# Reading a minibinder interface on a Gifsy-2 prophage protein

An isoleucine projects from a helix of the target, a Gifsy-2 prophage protein from Enterobacterales, offering a hydrophobic knob near several basic side chains. A 94-residue minibinder covers it. All structures and outcomes described here are model predictions, and none comes from an experiment.

Target sequence, possibly one domain of the protein: MGFYYVFQYKPKGMSSGKHLNVSEEFSDRNEAKRAKSRHMINDPDCVFSGIVQADSPAAVLQEIQAESLNRL

Starting binder: SEGERNAQRIIAMVRKLVPNLAENAIEAYGLSPGQARELRQMHAARFDDLVRLFRARAAARGGPSSFEALMDIMAEVVAENPDPHPEELARRFS

Backbone model:
């Protein structure tokens, strides 16, 4: 069980199609938030999810994929 | 000074980040020109707030000069002042 965020390279003008990437595991939600924020500052062409608590990276991808489909 | 140069570099990185966040949201939620204008203004005001908070926190911590120490401070400030979740933006501008 740990905390993660998902990110995707999506430069301006790209509509879809890039693979989702899962962050390393964090034991603390605030640590994950700070890591995500540092990543956002360093990679302005990426888009990011909220912080997700899950048992594994695979579980994070299942949750995020379902959520994205619900928004389309 | 080294500290001021590093702070300015980090501020410049965030100055680039903030418009990208606005444009991504505009595209993702299909905002009207009026809504887009309002969102860009909100993000510009947020950028000013982030810079103010960053400089205040850096000063409160003794004015560190290293890039990594200043980046840690900015990452904290951004984490404490996140953009709204995309679903919340959709509800706000729906």
């Amino acid at each position: 069980m740990g905390f993660y965020y998902v990110f995707q390279y999506k430069p301006k003008g790209m509509s879809s199609g890039k693979h989702l990437n899962v962050s390393e595991e964090f034991s603390d939600r605030n640590e994950a938030k700070r890591a995500k924020s540092r990543h956002m500052i360093n990679d302005p062409d990426c888009v990011f999810s909220g912080i997700v608590q899950a048992d594994s990276p695979a579980a994070v991808l299942q949750e995020i994929q379902a959520e994205s489909l619900n928004r389309l | 000074s080294e500290g001021e140069r590093n702070a300015q570099r980090i501020i410049a990185m965030v100055r680039k980040l903030v418009p990208n966040l606005a444009e991504n949201a505009i595209e993702a939620y299909g905002l009207s020109p009026g809504q887009a204008r309002e969102l860009r203004q909100m993000h510009a005001a947020r950028f000013d707030d982030l810079v103010r908070l960053f400089r205040a926190r850096a000063a409160a911590r003794g004015g560190p000069s290293s890039f990594e120490a200043l980046m840690d401070i900015m990452a904290e400030v951004v984490a404490e002042n996140p953009d709204p979740h995309p679903e919340e933006l959709a509800r706000r501008f729906s």

The knob is target Ile41. Around it sit Met13, Val14 and Leu17 from binder helix 1, and Met71, Met74 and Val78 from helix 3. Replacements are always in the binder, and each mutant is compared with the parent sequence, the best design so far.

## Around target Ile41 and the adjoining loops

Q: Which direction does predicted binding move with p.Met71Leu?

A: Sharply downward. Met71, on binder helix 3, lies against target Arg38 and Ile41, and the mutant cannot be placed reliably on the target. Leucine is also hydrophobic, so its shorter reach or different shape may be the difficulty.

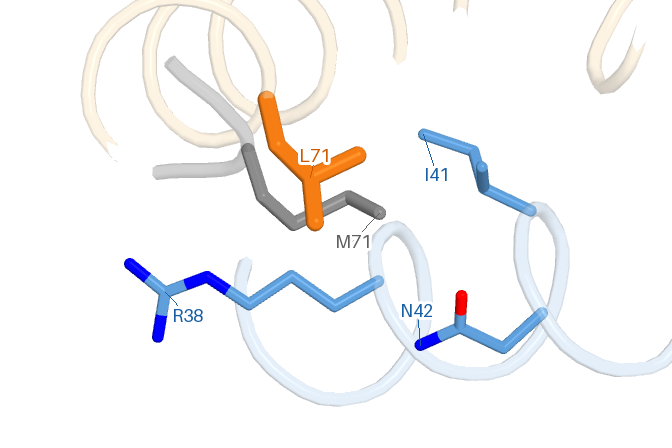
The p.Met71Leu replacement, with the old side chain gray, the new one orange, and target Arg38, Ile41 and Asn42 blue. Only one of the repeated predictions is pictured each time, with dashes for its possible hydrogen bonds; the description keeps to bonds found in a majority of the models.

Q: Where does p.Lys16Leu/p.Leu17Phe/p.Glu68Leu stand relative to the parent sequence?

A: Far behind in predicted binding. In the parent, binder Lys16 touches target Pro44, binder Leu17 nestles among target Met40, Ile41 and Pro44, and binder Glu68 pairs with target Arg38. Crowding by the ring or loss of the salt bridge could matter, but no dependable complex emerges to tell them apart.

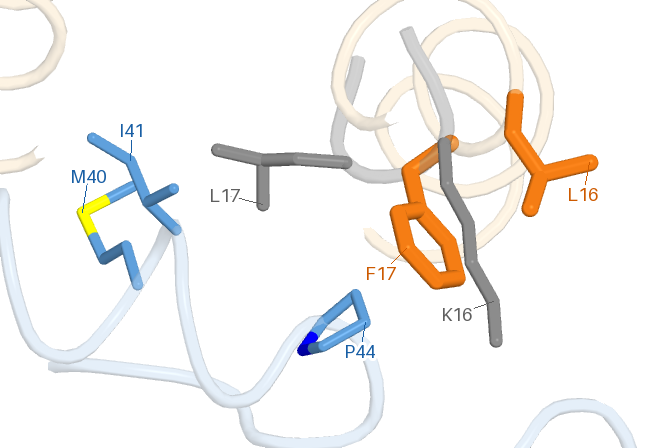
The p.Leu17Phe/p.Lys16Leu replacements laid onto the parent's pose, beside target Met40, Ile41 and Pro44.

Q: How would you characterise the outcome of p.Asn20Arg?

A: Improved binding is predicted, and this mutant becomes the parent sequence. Asn20, on binder helix 1, hydrogen-bonds to the backbone of target Pro44. Arginine instead reaches the target's Lys10 backbone, touches its Pro11 and forms a salt bridge with its Asp45. Length and positive charge probably explain the gain, which comes even as binder Lys16 leaves target Pro44.

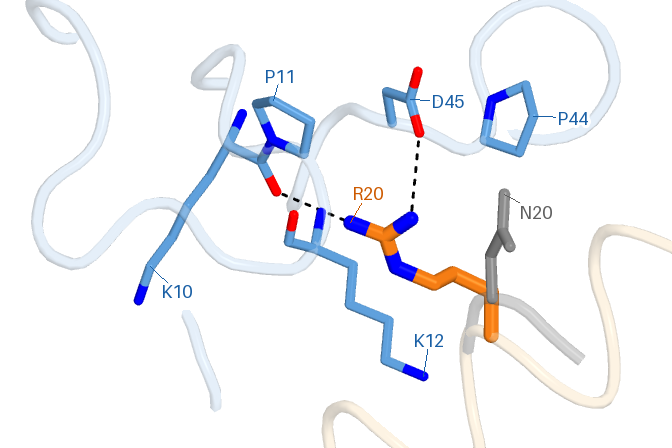
The p.Asn20Arg replacement with target Lys10, Pro11, Lys12, Pro44 and Asp45.

Q: Does p.Leu17Met/p.Glu68Arg/p.Val78Ala make the binder stick better?

A: No, predicted binding is much worse, and the bound arrangement is uncertain. Binder Leu17 gives way to a more flexible chain beside target Ile41, and binder Val78 shrinks beside target Ser37. An acid facing target Arg38 also turns positive, inviting repulsion. Any of these could contribute.

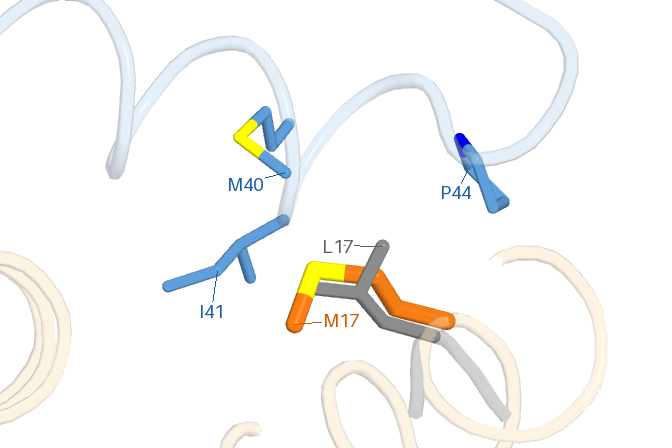
The p.Leu17Met replacement with target Met40, Ile41 and Pro44.

## Binder helix 3 and the edges of the site

Q: Which way does binding move with p.Val78Leu/p.Pro86Glu/p.Leu89Val?

A: It stays about flat in the prediction, so the parent is kept. Binder Leu78 retains target Ser37 and adds target Ile41, while binder position 86 loses its contact with target Arg71 and Leu72. Binder position 89 has no lasting partner either way. The gain and loss may cancel.

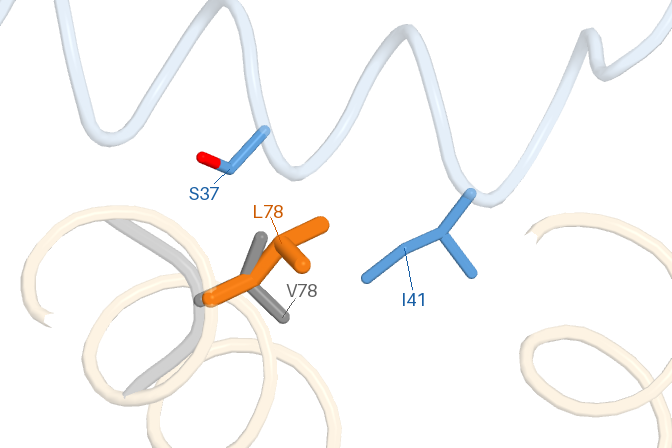
The p.Val78Leu replacement with target Ser37 and Ile41.

Q: Where does p.Glu68Lys/p.Ala79Met/p.Leu89Tyr fall against the parent sequence?

A: Behind it in modelled binding. Binder Lys68 cannot keep the salt bridge to target Arg38. Binder Met79 still meets target Lys33 and Arg34 but lacks alanine's backbone hydrogen bond to target Ser37, and binder Tyr89 finds no steady partner. Either lost polar link may outweigh a new contact between binder Tyr29 and target Arg71.

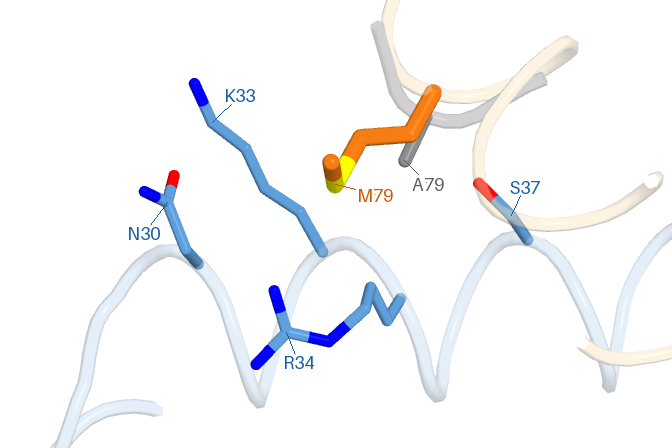
The p.Ala79Met replacement with target Asn30, Lys33, Arg34 and Ser37.

Q: What is the binding outcome of p.Asn24Tyr?

A: Severely impaired binding is predicted. Asn24, on binder helix 1, only grazes target Val47, yet tyrosine here leaves no trustworthy pose. So faint a contact does not explain the loss, though a rigid ring may lack room.

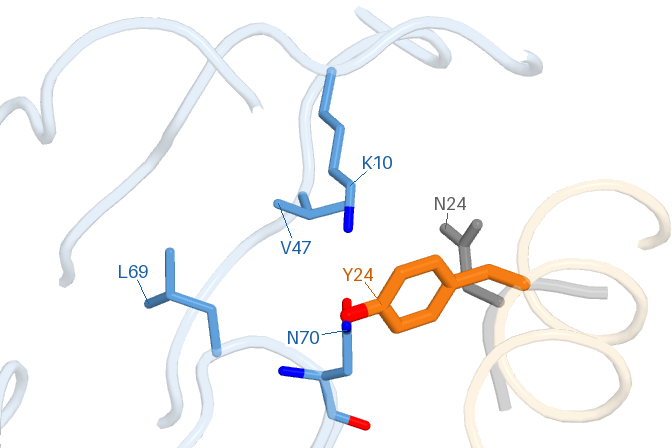
The p.Asn24Tyr replacement laid onto the parent's pose, near target Lys10, Val47, Leu69 and Asn70.

Q: Does p.Pro82Leu give the binder a firmer hold?

A: No, predicted binding stays roughly where it is, and the parent stands. Neither residue at this helix 3 position engages the target consistently. Elsewhere, binder Val78 gains target Ile41 while binder Pro86 loses target Arg71.

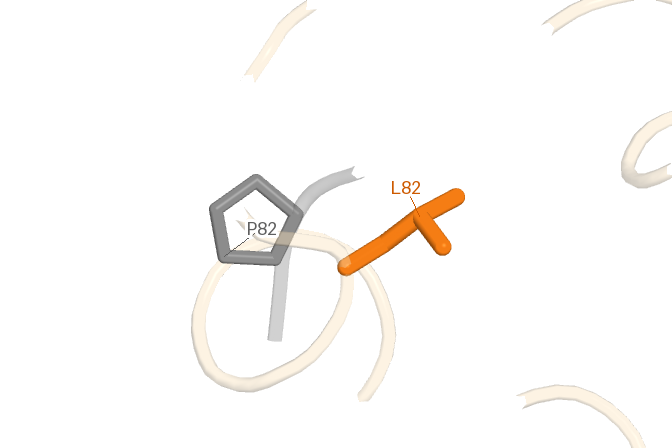
The p.Pro82Leu replacement, with no target residue near enough to draw.

Q: In which direction does p.Arg46Trp/p.Ala75Val/p.Pro82Leu take predicted binding?

A: Upward, and all three replacements are carried forward. Binder Ala75 touches target Ser37 and Arg38, whereas valine rests against target Arg34 and Arg38, whose long carbon stems can suit a small hydrophobic group. Binder Leu82 now reaches target Lys36 and Met40, while position 46, on binder helix 2, stays out of steady contact.

Binder Lys16 regains target Pro44, but binder Met71, Met74 and Pro86 loosen from target Arg38, Ile41 and Arg71, respectively. Since p.Pro82Leu alone changes little, the gain seems to need at least one of its companions.

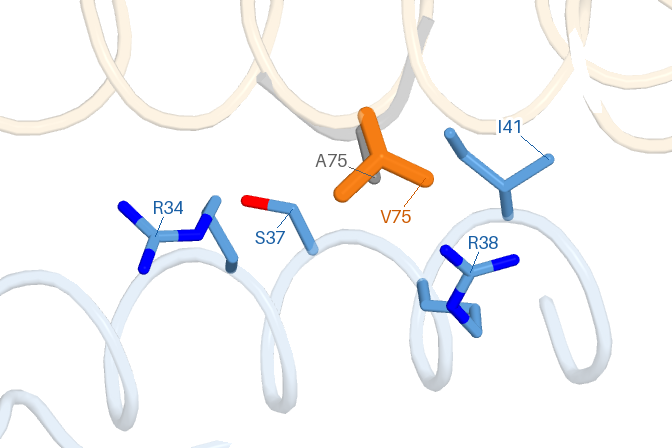
The p.Ala75Val replacement with target Arg34, Ser37, Arg38 and Ile41.

## Both binder helices against the target helix

Q: Where does p.Met13Thr/p.Tyr29Gln/p.Val75Asp stand beside the parent sequence?

A: Far behind in predicted binding, with no convincing complex. The mutant alters binder Met13 against target Ile41 and Asn42, binder Tyr29 against target Arg71, and binder Val75 against target Arg34 and Arg38. Aspartate might seem suited to arginines, but burying a charge against their stems could be costly. Its share of the loss is unknown.

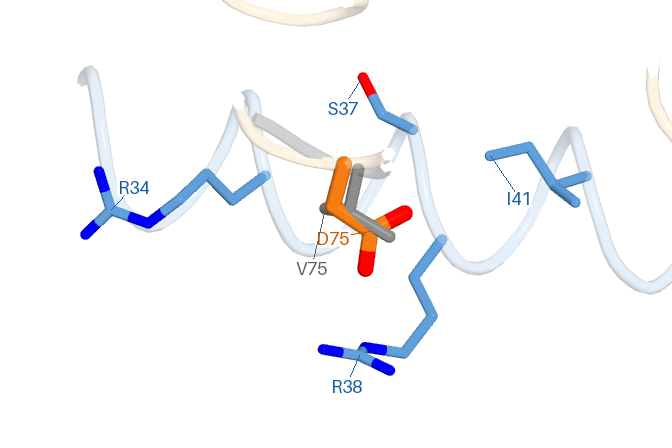
The p.Val75Asp replacement laid onto the parent's pose, with target Arg34, Ser37, Arg38 and Ile41.

Q: How would you describe the effect of p.Met13Asp/p.Ala28Asp/p.Ala79Leu?

A: Greatly impaired binding, as modelled. Binder Asp13 loses target Asn42 and sets a charge against target Ile41. Binder Leu79 touches target Ser37 without the backbone hydrogen bond, while binder position 28 stays against target Asn70. Among other shifts, target Asp45 switches its salt bridge from binder Arg20 to binder Lys16. The charge beside the hydrophobic knob and the missing hydrogen bond are plausible causes.

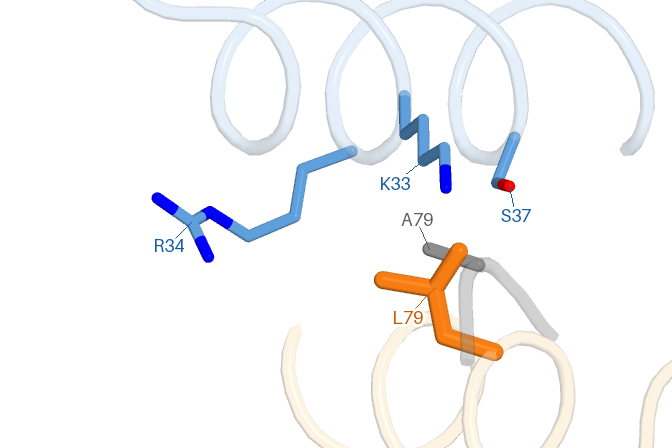
The p.Ala79Leu replacement with target Lys33, Arg34 and Ser37.

Q: Does p.Asn24Ser/p.Ala28Leu/p.Leu82Gln help the binder stick?

A: No, it makes predicted binding worse. Binder Ser24 loses target Val47, and polar binder Gln82 merely brushes the target helix, giving up target Met40. Binder position 28 trades target Asn70 for target Arg71 and Leu72. That apparently fails to compensate, especially as binder Leu17 leaves target Pro44 and binder Glu27 loses its salt bridge to target Lys10.

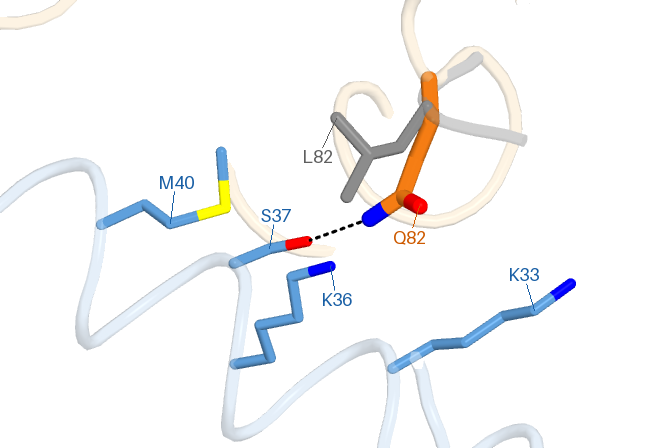
The p.Leu82Gln replacement with target Lys33, Lys36, Ser37 and Met40.

## Binder helix 1 and the target's Pro44 loop

Q: Which way does predicted binding go with p.Lys16Val/p.Leu17Pro/p.Arg20Leu?

A: Downward. Binder Val16 and Pro17 both retain target Pro44, but the new proline misses target Met40 and Ile41 and may distort helix 1. Binder Leu20 cannot form the salt bridge to target Asp45. Hydrophobic and charged contacts disappear together, so neither takes sole blame.

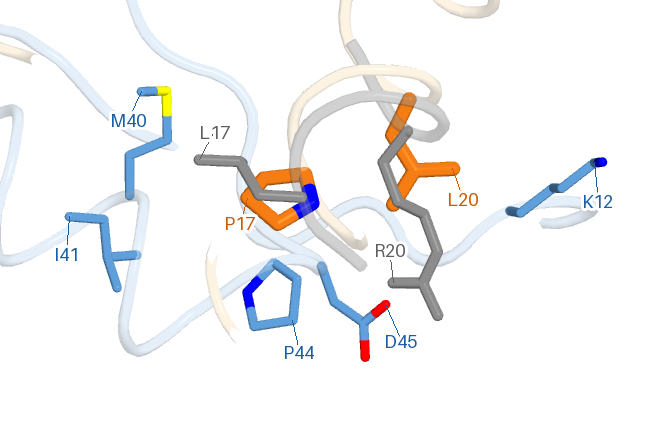
The p.Leu17Pro/p.Arg20Leu replacements with target Lys12, Met40, Ile41, Pro44 and Asp45.

Q: How does p.Arg20Phe/p.Ala28Lys/p.Met74Arg compare with the parent sequence?

A: It trails far behind in computed binding and has no reliable placement. Binder Phe20 removes the charge that pairs with target Asp45. Binder Lys28 and Arg74 add positive charge near target Asn70 and Ile41, respectively, which may suit this basic, partly hydrophobic surface poorly.

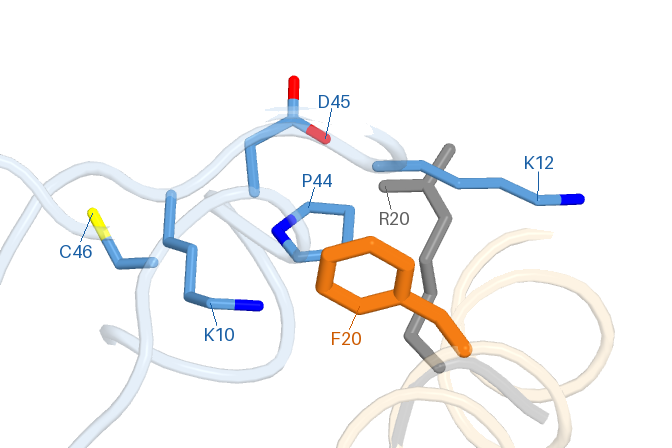
The p.Arg20Phe replacement laid onto the parent's pose, with target Lys10, Lys12, Pro44, Asp45 and Cys46.

Q: What outcome follows from p.Pro19Glu/p.Asn24Arg/p.Pro86Glu?

A: Improved predicted binding, and all three replacements join the parent sequence. Binder Arg24 keeps target Val47 and hydrogen-bonds to the backbone of target Lys10, Pro44, Asp45 and Cys46. Neither new glutamate holds the target steadily, and binder Glu27, Ala28 and Leu82 lose target Lys10, Asn70 and Lys36, respectively. Arginine's reach and hydrogen-bond donors offer the likeliest explanation, although removing prolines from helices could also help.

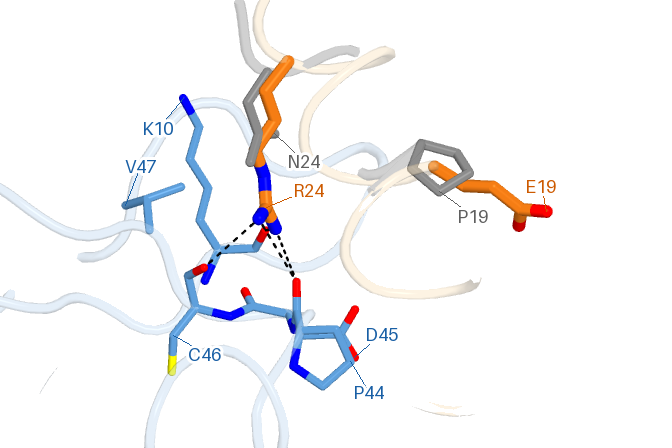
The p.Asn24Arg/p.Pro19Glu replacements with target Lys10, Pro44, Asp45, Cys46 and Val47.

Q: Does p.Arg24His/p.Val75Met/p.Leu82Ser tighten the binder's grip?

A: No, modelled binding weakens. Binder His24 touches target Val47 and Asn70 but loses the backbone hydrogen bonds, and binder Ser82 gives up target Met40. Binder Met75 adds target Ser37, while binder Leu21 and His85 pick up target Leu72, apparently too little to offset the losses.

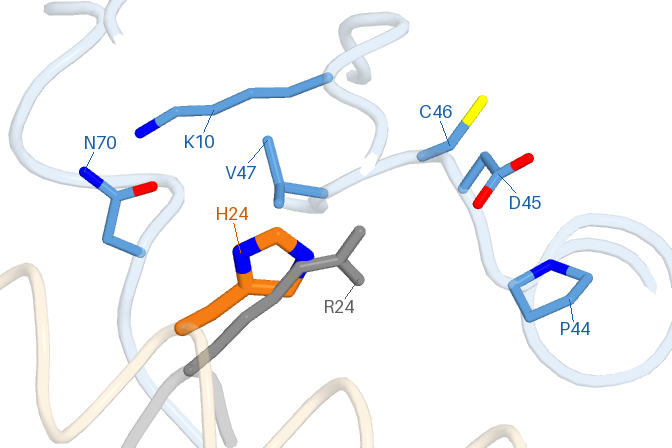
The p.Arg24His replacement with target Lys10, Pro44 through Val47, and Asn70.

## Binder helix 3 opposite target Arg38

Q: Which direction does binding take with p.Met74Trp/p.Val75Phe/p.Ala79Asn?

A: Steeply downward in the prediction, leaving the pose in doubt. Binder Met74 skims target Ile41, binder Val75 meets target Arg34 and Arg38, and binder Ala79 bonds through its backbone to target Ser37. Enlarging all three may hold the helices apart.

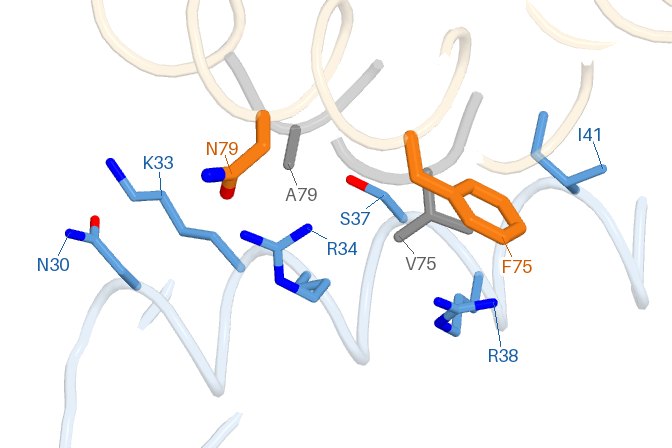
The p.Val75Phe/p.Ala79Asn replacements with target Lys33, Arg34, Ser37, Arg38 and Ile41.

Q: Where does p.Gly63Asn/p.Met71Phe/p.Leu89Val stand relative to the parent sequence?

A: About level in predicted binding, so it is not carried forward. Binder Phe71 keeps target Ile41 and adds target Arg38, while binder Met13 loses target Asn42. Binder positions 63, in a loop, and 89 have no lasting target partners. Phenylalanine may supply the reach that leucine lacks at binder position 71.

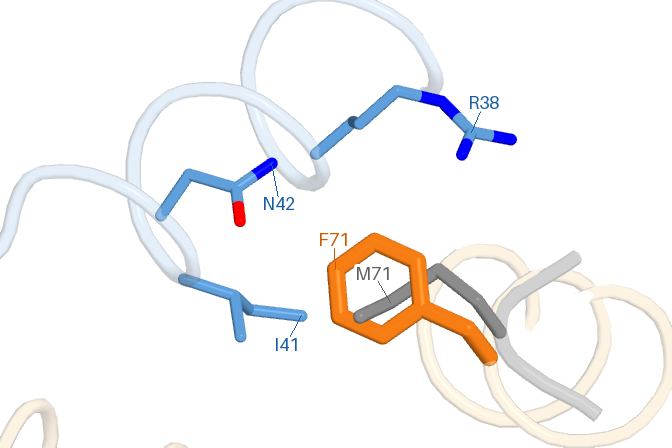
The p.Met71Phe replacement with target Arg38, Ile41 and Asn42.

## The interface as a whole

The best design carries p.Pro19Glu/p.Asn20Arg/p.Asn24Arg/p.Arg46Trp/p.Ala75Val/p.Pro82Leu/p.Pro86Glu. Its interface is modelled with confidence, and its predicted binding is far better than the starting binder's.

Final binder: SEGERNAQRIIAMVRKLVERLAERAIEAYGLSPGQARELRQMHAAWFDDLVRLFRARAAARGGPSSFEALMDIMVEVVAENLDPHEEELARRFS

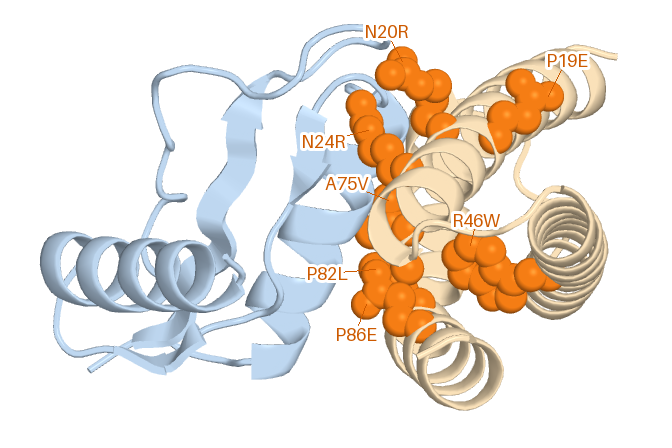
The final complex, with the target pale blue, the binder pale orange, and side chains that differ from the start as orange spheres.

The predictions favor a hydrophobic cover over target Met40, Ile41 and Pro44, supplied by binder Met13, Val14, Leu17, Leu21, Met71 and Leu82. At binder position 71, phenylalanine appears tolerated and leucine does not. Beside this patch, they favor arginine at binder positions 20 and 24, reaching target Asp45 and the nearby backbone, though only Arg20 is tested alone.

Along helix 3, they favor compact side chains, with binder Val75 against target Arg34 and Arg38, and binder Val78 and Ala79 against target Ser37. Binder Asp72 and Asp83 complement target Arg38 and Lys33, respectively.

The predictions disfavor tyrosine at binder position 24. On the less direct evidence of combined replacements, they also disfavor polar or charged groups against target Ile41, proline at binder position 17, larger residues at 75 or 79, and the loss of either loop-facing arginine.